Tuning a minibinder against Stage V sporulation protein S

The starting design was a helical minibinder of 89 residues that laid a loop and parts of three helices against Stage V sporulation protein S from Erysipelotrichales. Every structure and effect described here was computed by a predictive model, not measured.

Target sequence: MKNGNKVMKITKGVIRTEEGIQDIPAYVTKCSSSLMHFLEEGSTVTIKAMGNRAIANTMKTIARAGKLLETENKILEISTPVFILEKIADTDSELAVFNINVSVR

Starting binder: SEYEEKLFEELFKEIDELGKAGISKETIEELKKEARELLYGVYNKEIFDAAKEFFRFLKKAAKSGQLSEEEVKKSAKELLIQIFLDSFQ

The predicted pose of the binder on its target:
Amino acid sequence: MKNGNKVMKITKGVIRTEEGIQDIPAYVTKCSSSLMHFLEEGSTVTIKAMGNRAIANTMKTIARAGKLLETENKILEISTPVFILEKIADTDSELAVFNINVSVR
Amino acid sequence: SEYEEKLFEELFKEIDELGKAGISKETIEELKKEARELLYGVYNKEIFDAAKEFFRFLKKAAKSGQLSEEEVKKSAKELLIQIFLDSFQ
């Protein structure tokens, strides 16, 4: 039985510091762990990402989770990915946000 | 989830601290609403910690008079939006 739907937002995996923009260590691994947590609870997950690097991180995250599920004899299902125009904060413009749904068969 | 709520609790505490620098309650609540809308689903402690440090910086800048309330609000909103924006080409 599925435990409802969770939204995950996967970013390009950087932070701003006094020294500039730095990579978050092991970001894809951390994202994969979060995704596995929700899937193991029986949730479906909608992953949202914006921009080329965030989309790449999303696909790497899904691939890693799929490999982990194989060791448990489980199959990861994904939807056809889509871009949805979403209004970001109080801006007057909409931006294309990548969406993909993930679940365990 | 309890984990997500804990992340927001810590961030909201830092946003509340802006009140000590003279930032209005209206602006604080607006920033909390924006933070929840933009950071829900992120689940990454490093991103939340970076956001907390930025709010601490904004508090200091407002206390010293370097930034007005409107400049604090604009800077905070821009940070929250940039979490997902890619660098332009």

The binder's loop from Tyr40 to Tyr43 ran beside the target strand carrying Val7, Met8 and Lys9. Helix 3 rested on target Ile15 and Ile24, and helix 4 reached target Met50, Ile88 and Ala89. On helix 2, Glu30 and Glu34 sat near the like-charged target Asp90.

1. N44P replaced a loop asparagine that grazed target Ile24, Tyr27 and Lys30. Predicted affinity was far lower, with no reliable pose. Proline restricts the backbone and lacks an amide hydrogen, which may not have suited this loop.

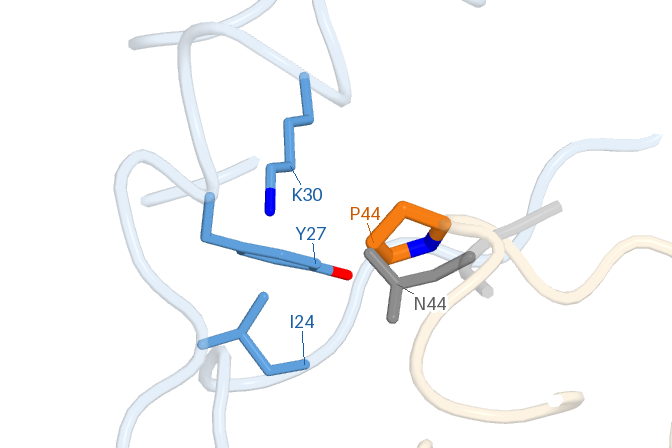
N44P near target Ile24, Tyr27 and Lys30, with the old side chain gray, the new one orange and target residues blue. Here and below, any dashes link polar atoms that lie close in one sampled model; only those that persist from model to model count as bonds in the text.

2. E46A and L79G came together. Glu46 lay against target Ile24 and formed a salt bridge with target Lys30, while Leu79 had no steady contact. The variant ranked far lower and could not be placed confidently. Losing the charge pair or loosening helix 4 with glycine could each have been responsible.

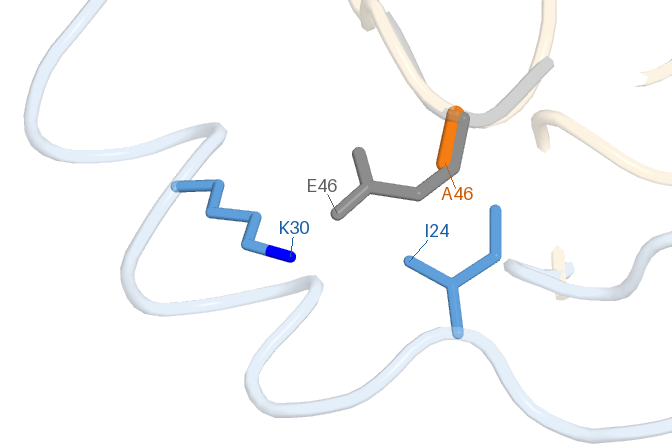
E46A, overlaid on the earlier pose, with target Ile24 and Lys30.

3. S87T and Q89S altered the binder's tail, where Ser87 hydrogen-bonded to target Lys12 and Gln89 had no lasting partner. This pair came out ahead in the prediction and became the current lead. Thr87 only brushed Lys12 and Ser89 found no steady partner, so the contacts did not explain the gain.

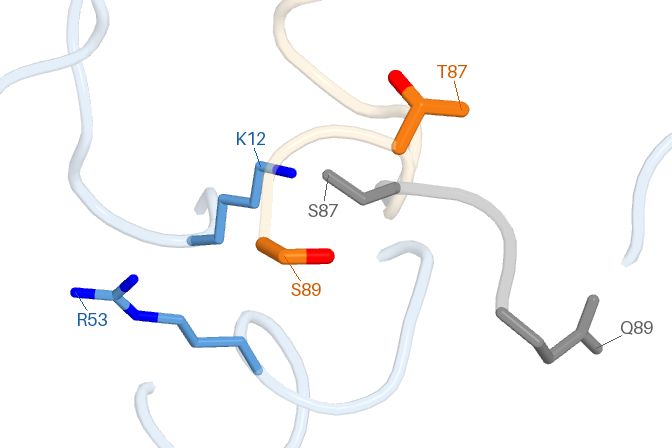
S87T and Q89S with target Lys12 and Arg53.

4. A50Q lengthened a helix 3 residue that rested on target Ile15. The variant ranked lower than the current lead. Gln50 kept that contact and hydrogen-bonded to the backbone of target Arg16, but binder Phe84 left target Thr11, and binder Asp86 traded target Gly51 and Asn52 for Lys12. The extra bulk probably disturbed the fit of helix 4.

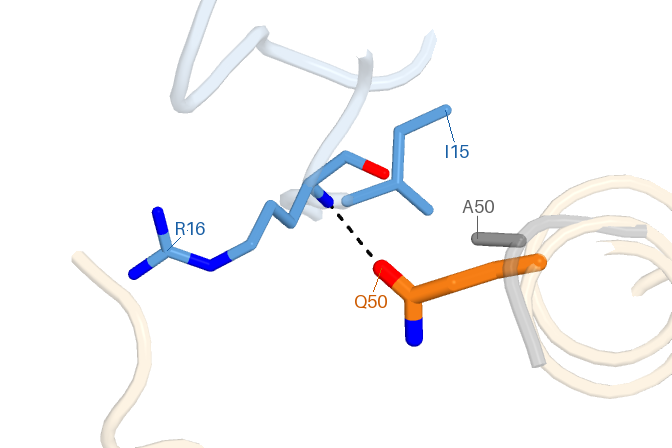
A50Q with target Ile15 and Arg16.

5. The next variant combined E37Q, E46Q, Q82D and F88M. Glu37 made a backbone hydrogen bond with target Lys9, Glu46 paired with target Lys30, Gln82 skimmed target Arg16, and Phe88 leaned on target Ile21. It came out far behind in the prediction, without a dependable pose. Neutralizing Glu46 was one plausible cause among four.

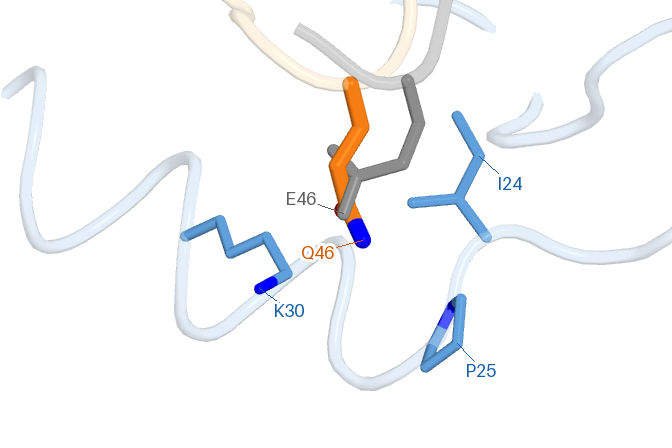
E46Q with target Ile24, Pro25 and Lys30.

6. F88W enlarged the ring that met target Ile21. The ranking was essentially unchanged, and the current lead stayed. Trp88 had no steady contact. Binder Leu85 and Asp86 gained contacts with target Leu95 and Met50, while binder Val42 and Phe84 lost theirs with target Lys9 and Thr11, perhaps an even trade.

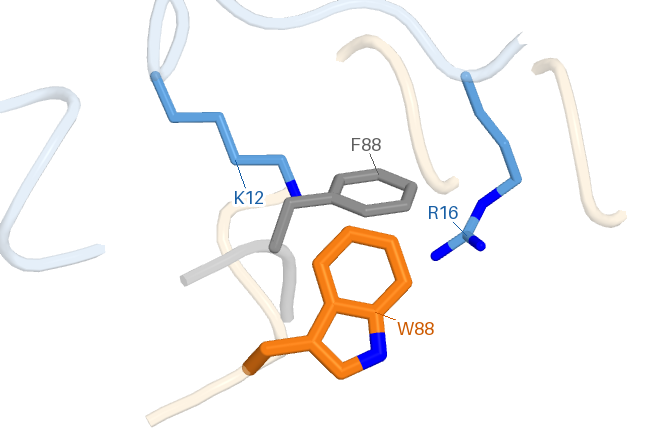
F88W with target Lys12 and Arg16, the old binder overlaid on the new pose.

7. V42D put an acid where a loop valine lay against target Lys9. Predicted affinity was much lower, and no convincing pose emerged. An acid beside lysine might seem attractive, but valine probably covered the lysine's hydrocarbon stem, a job poorly suited to a carboxylate.

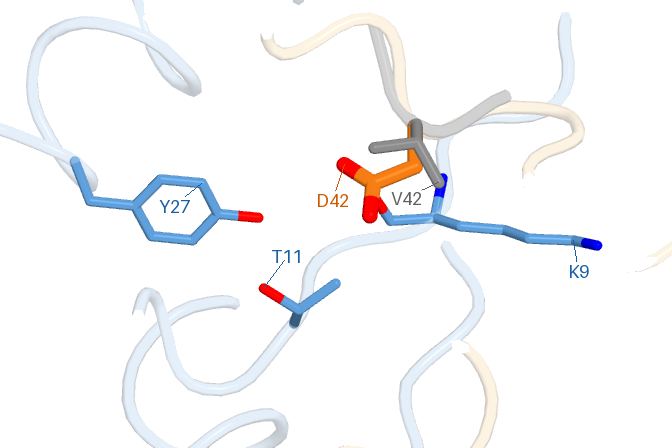
V42D, overlaid on the earlier pose, with target Lys9, Thr11 and Tyr27.

8. E30Y, Y43H, E46L and F88Y were made together. Glu30 sat near target Asp90, Tyr43 touched target Met8 and Phe38, Glu46 met target Ile24 and Lys30, and Phe88 touched target Ile21. This variant ranked far lower, its placement uncertain. It removed the salt bridge and made position 43 more polar, but no single cause could be assigned.

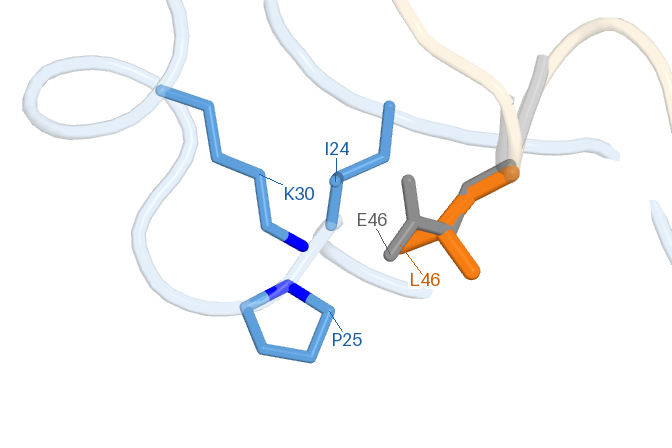
E46L, overlaid on the earlier pose, with target Ile24, Pro25 and Lys30.

9. Y40N and N44L both changed the loop. Tyr40 covered target Val7 and made a backbone hydrogen bond with target Lys9, while Asn44 met target Tyr27. The prediction put the pair far behind and gave no trustworthy pose. Either the lost aromatic cover or an altered loop shape might have accounted for this.

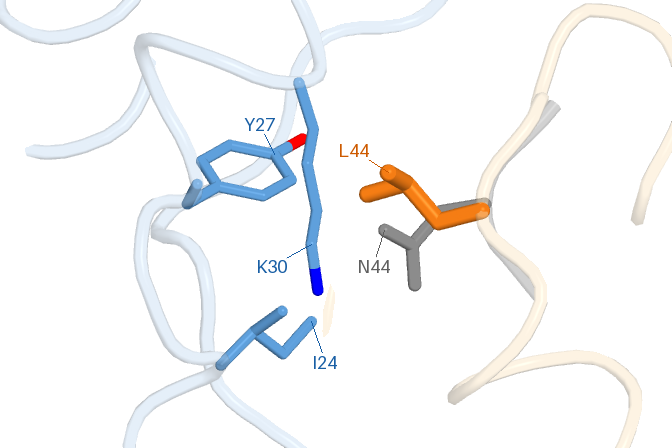
N44L with target Ile24, Tyr27 and Lys30.

10. E34Y removed one of the acids near target Asp90. The variant ranked about level with the current lead and was not kept. Tyr34 settled against target Ala89, but neither this contact nor the removal of a like charge made an evident difference.

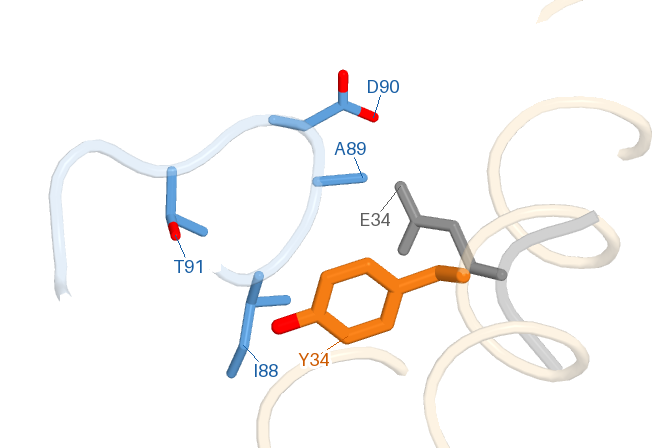
E34Y with target Ile88, Ala89, Asp90 and Thr91.

11. Y43H, now alone, replaced the ring lying on target Met8 and Phe38. Predicted affinity was far lower, and the binder found no secure position. Histidine is more polar and probably matched this greasy patch poorly. This replacement could have sufficed to explain variant 8.

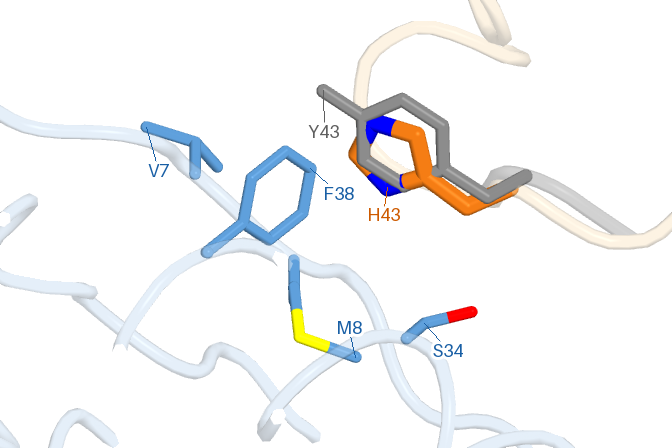
Y43H with target Val7, Met8, Ser34 and Phe38.

12. E34Y and F88W returned alongside Y43I and F54V. Glu34 lay near target Asp90, Tyr43 on target Met8 and Phe38, and Phe88 on target Ile21, while Phe54 had no steady contact. The combination ranked higher and became the current lead. Tyr34 now met target Ala89 and Asp90, Ile43 met target Phe38, and Trp88 reached target Gly51. Val54 stayed without a partner. Position 43 apparently could do without a ring if it remained hydrophobic, though no single replacement could be credited.

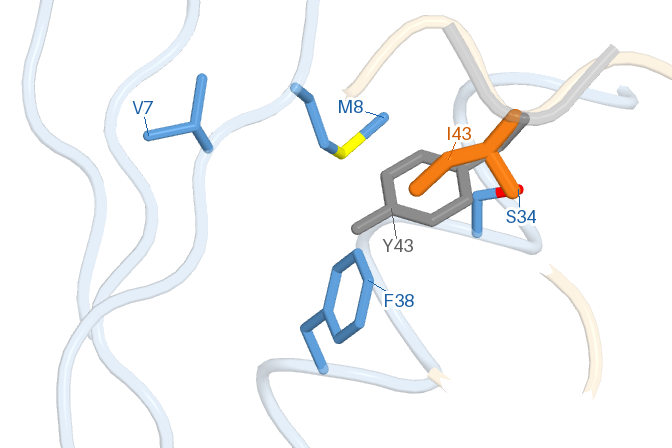
Y43I with target Val7, Met8, Ser34 and Phe38.

13. A50L offered a larger hydrophobic side chain where alanine touched target Ile15. It came out far behind in the prediction, with no well-defined pose. Since polar glutamine had also ranked lower, limited room was the likeliest explanation.

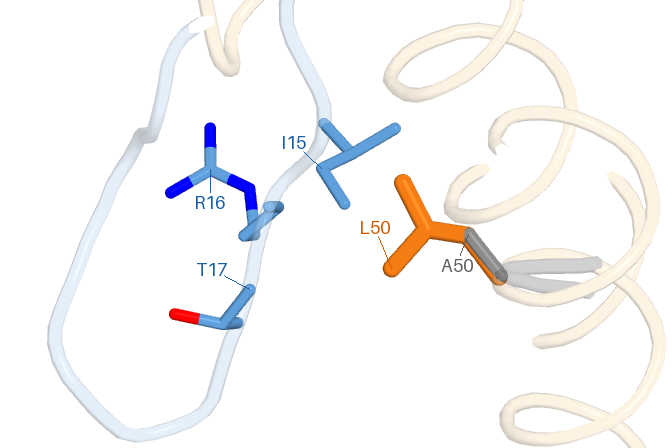
A50L, overlaid on the earlier pose, with target Ile15, Arg16 and Thr17.

14. Y40S, I43F, N44D and D86E formed the next variant. Tyr40 engaged target Val7 and Lys9, and Ile43 target Phe38. Asn44 lightly touched target Ile24, Tyr27 and Lys30, as Asp86 did target Lys12. The ranking was far lower and the pose unresolved. As in variant 9, Tyr40 and Asn44 changed together, so their roles could not be separated.

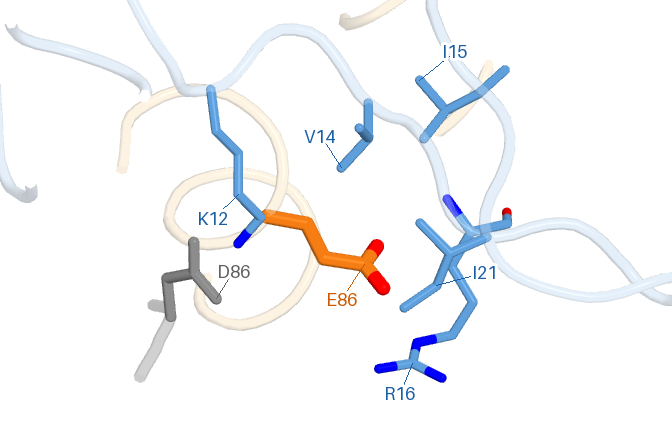
D86E, overlaid on the earlier pose, with target Lys12, Val14, Ile15, Arg16 and Ile21.

15. S1L, L38Y, N44G and I81A were combined. Ser1 grazed target Phe38, Leu38 made a backbone hydrogen bond with target Lys9, Asn44 skimmed target Ile24, Tyr27 and Lys30, and Ile81 rested on target Ile88. Predicted affinity was lower. In a shifted pose, Leu1 reached target Ser34 and His37, and Tyr38 added target Ile88 and Ala89. However, Ala81 had no steady contact, binder Ile43 moved from target Phe38 to Met8, and binder Phe84 left target Lys9 and Thr11. These losses may have outweighed the additions.

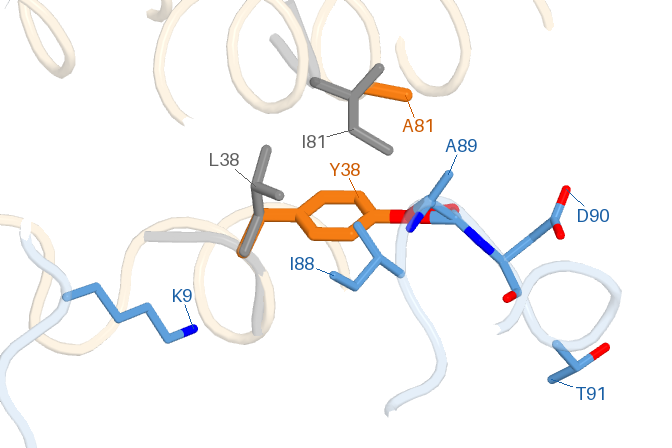
L38Y and I81A with target Lys9, Ile88, Ala89, Asp90 and Thr91.

16. I81L moved the branch point of the side chain resting on target Ile88. The variant came out far ahead in the prediction and became the current lead. Leu81 itself only brushed target Ile88 and Thr91, but the pose shifted. Binder Phe84 gained target Ile88, binder Ile47 gained target Ile15, and binder Ser1 met target Phe38. Binder Glu30 moved away from target Asp90, although the salt bridge from binder Lys77 to Asp90 and the bond from binder Glu37 to target Lys9 were lost. Leucine probably let the helices seat better.

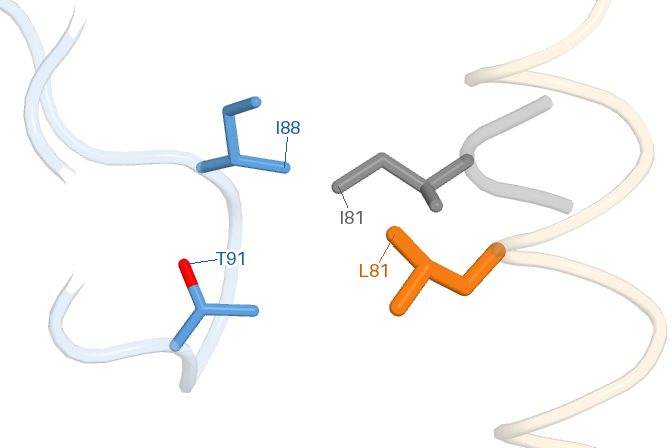
I81L with target Ile88 and Thr91.

17. Y34K replaced the ring on target Ala89 with a positive charge near target Asp90. It ranked far lower. Lys34 still touched Ala89 but formed no salt bridge, and the pose shifted again, undoing the contacts just gained by binder Ser1, Ile47 and Phe84. Tyrosine may have supported this particular seating, even though it had made no difference in the earlier one.

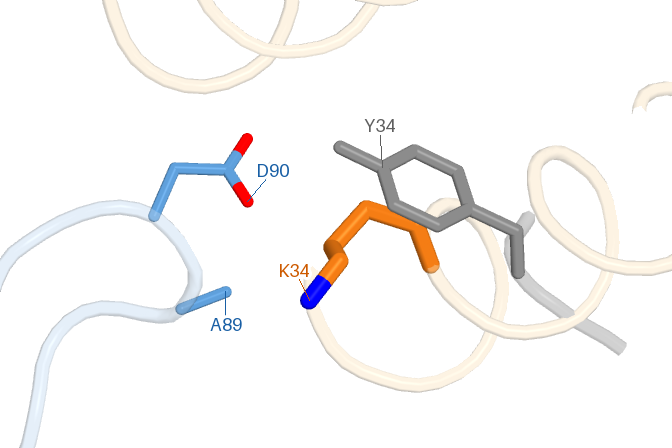
Y34K with target Ala89 and Asp90.

The best design overall was variant 16, which carried E34Y, Y43I, F54V, I81L, S87T, F88W and Q89S. Its interface was confidently modelled, and its predicted affinity was far higher than that of the start.

Final binder: SEYEEKLFEELFKEIDELGKAGISKETIEELKKYARELLYGVINKEIFDAAKEVFRFLKKAAKSGQLSEEEVKKSAKELLLQIFLDTWS

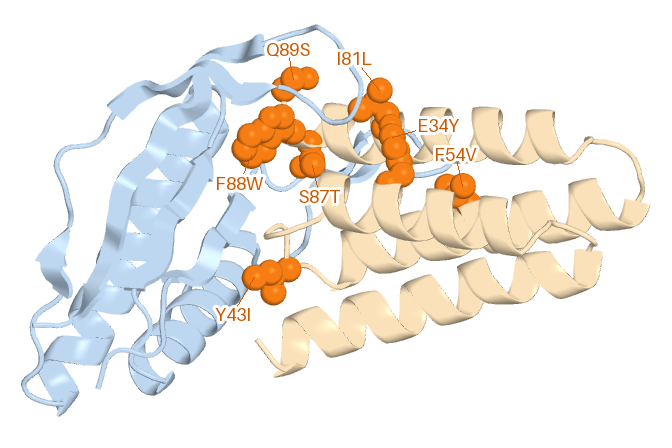
The final complex, with the target pale blue, the binder pale orange and side chains that differ from the start as orange spheres.

The predictions favored a binder loop that made backbone hydrogen bonds with target Lys9, with hydrophobic residues at binder positions 42 and 43 against target Lys9 and Phe38. They also favored a small residue at 50 against target Ile15, leucine at 81, and tyrosine over lysine at 34 in the final pose. In that pose, binder Phe84 and Leu85 covered target Ile88, binder Asp86 paired with target Arg16, binder Thr87 hydrogen-bonded along target Thr11 to Val14, and binder Trp88 lay among target Lys9, Lys48, Ala49, Met50 and Val97. Keeping binder Tyr40 on target Val7 and binder Glu46 beside target Lys30 looked prudent, though neither was tested alone. The replacements the predictions most clearly disfavored were an acid at 42, histidine at 43, proline at 44, bulk at 50 and lysine at 34.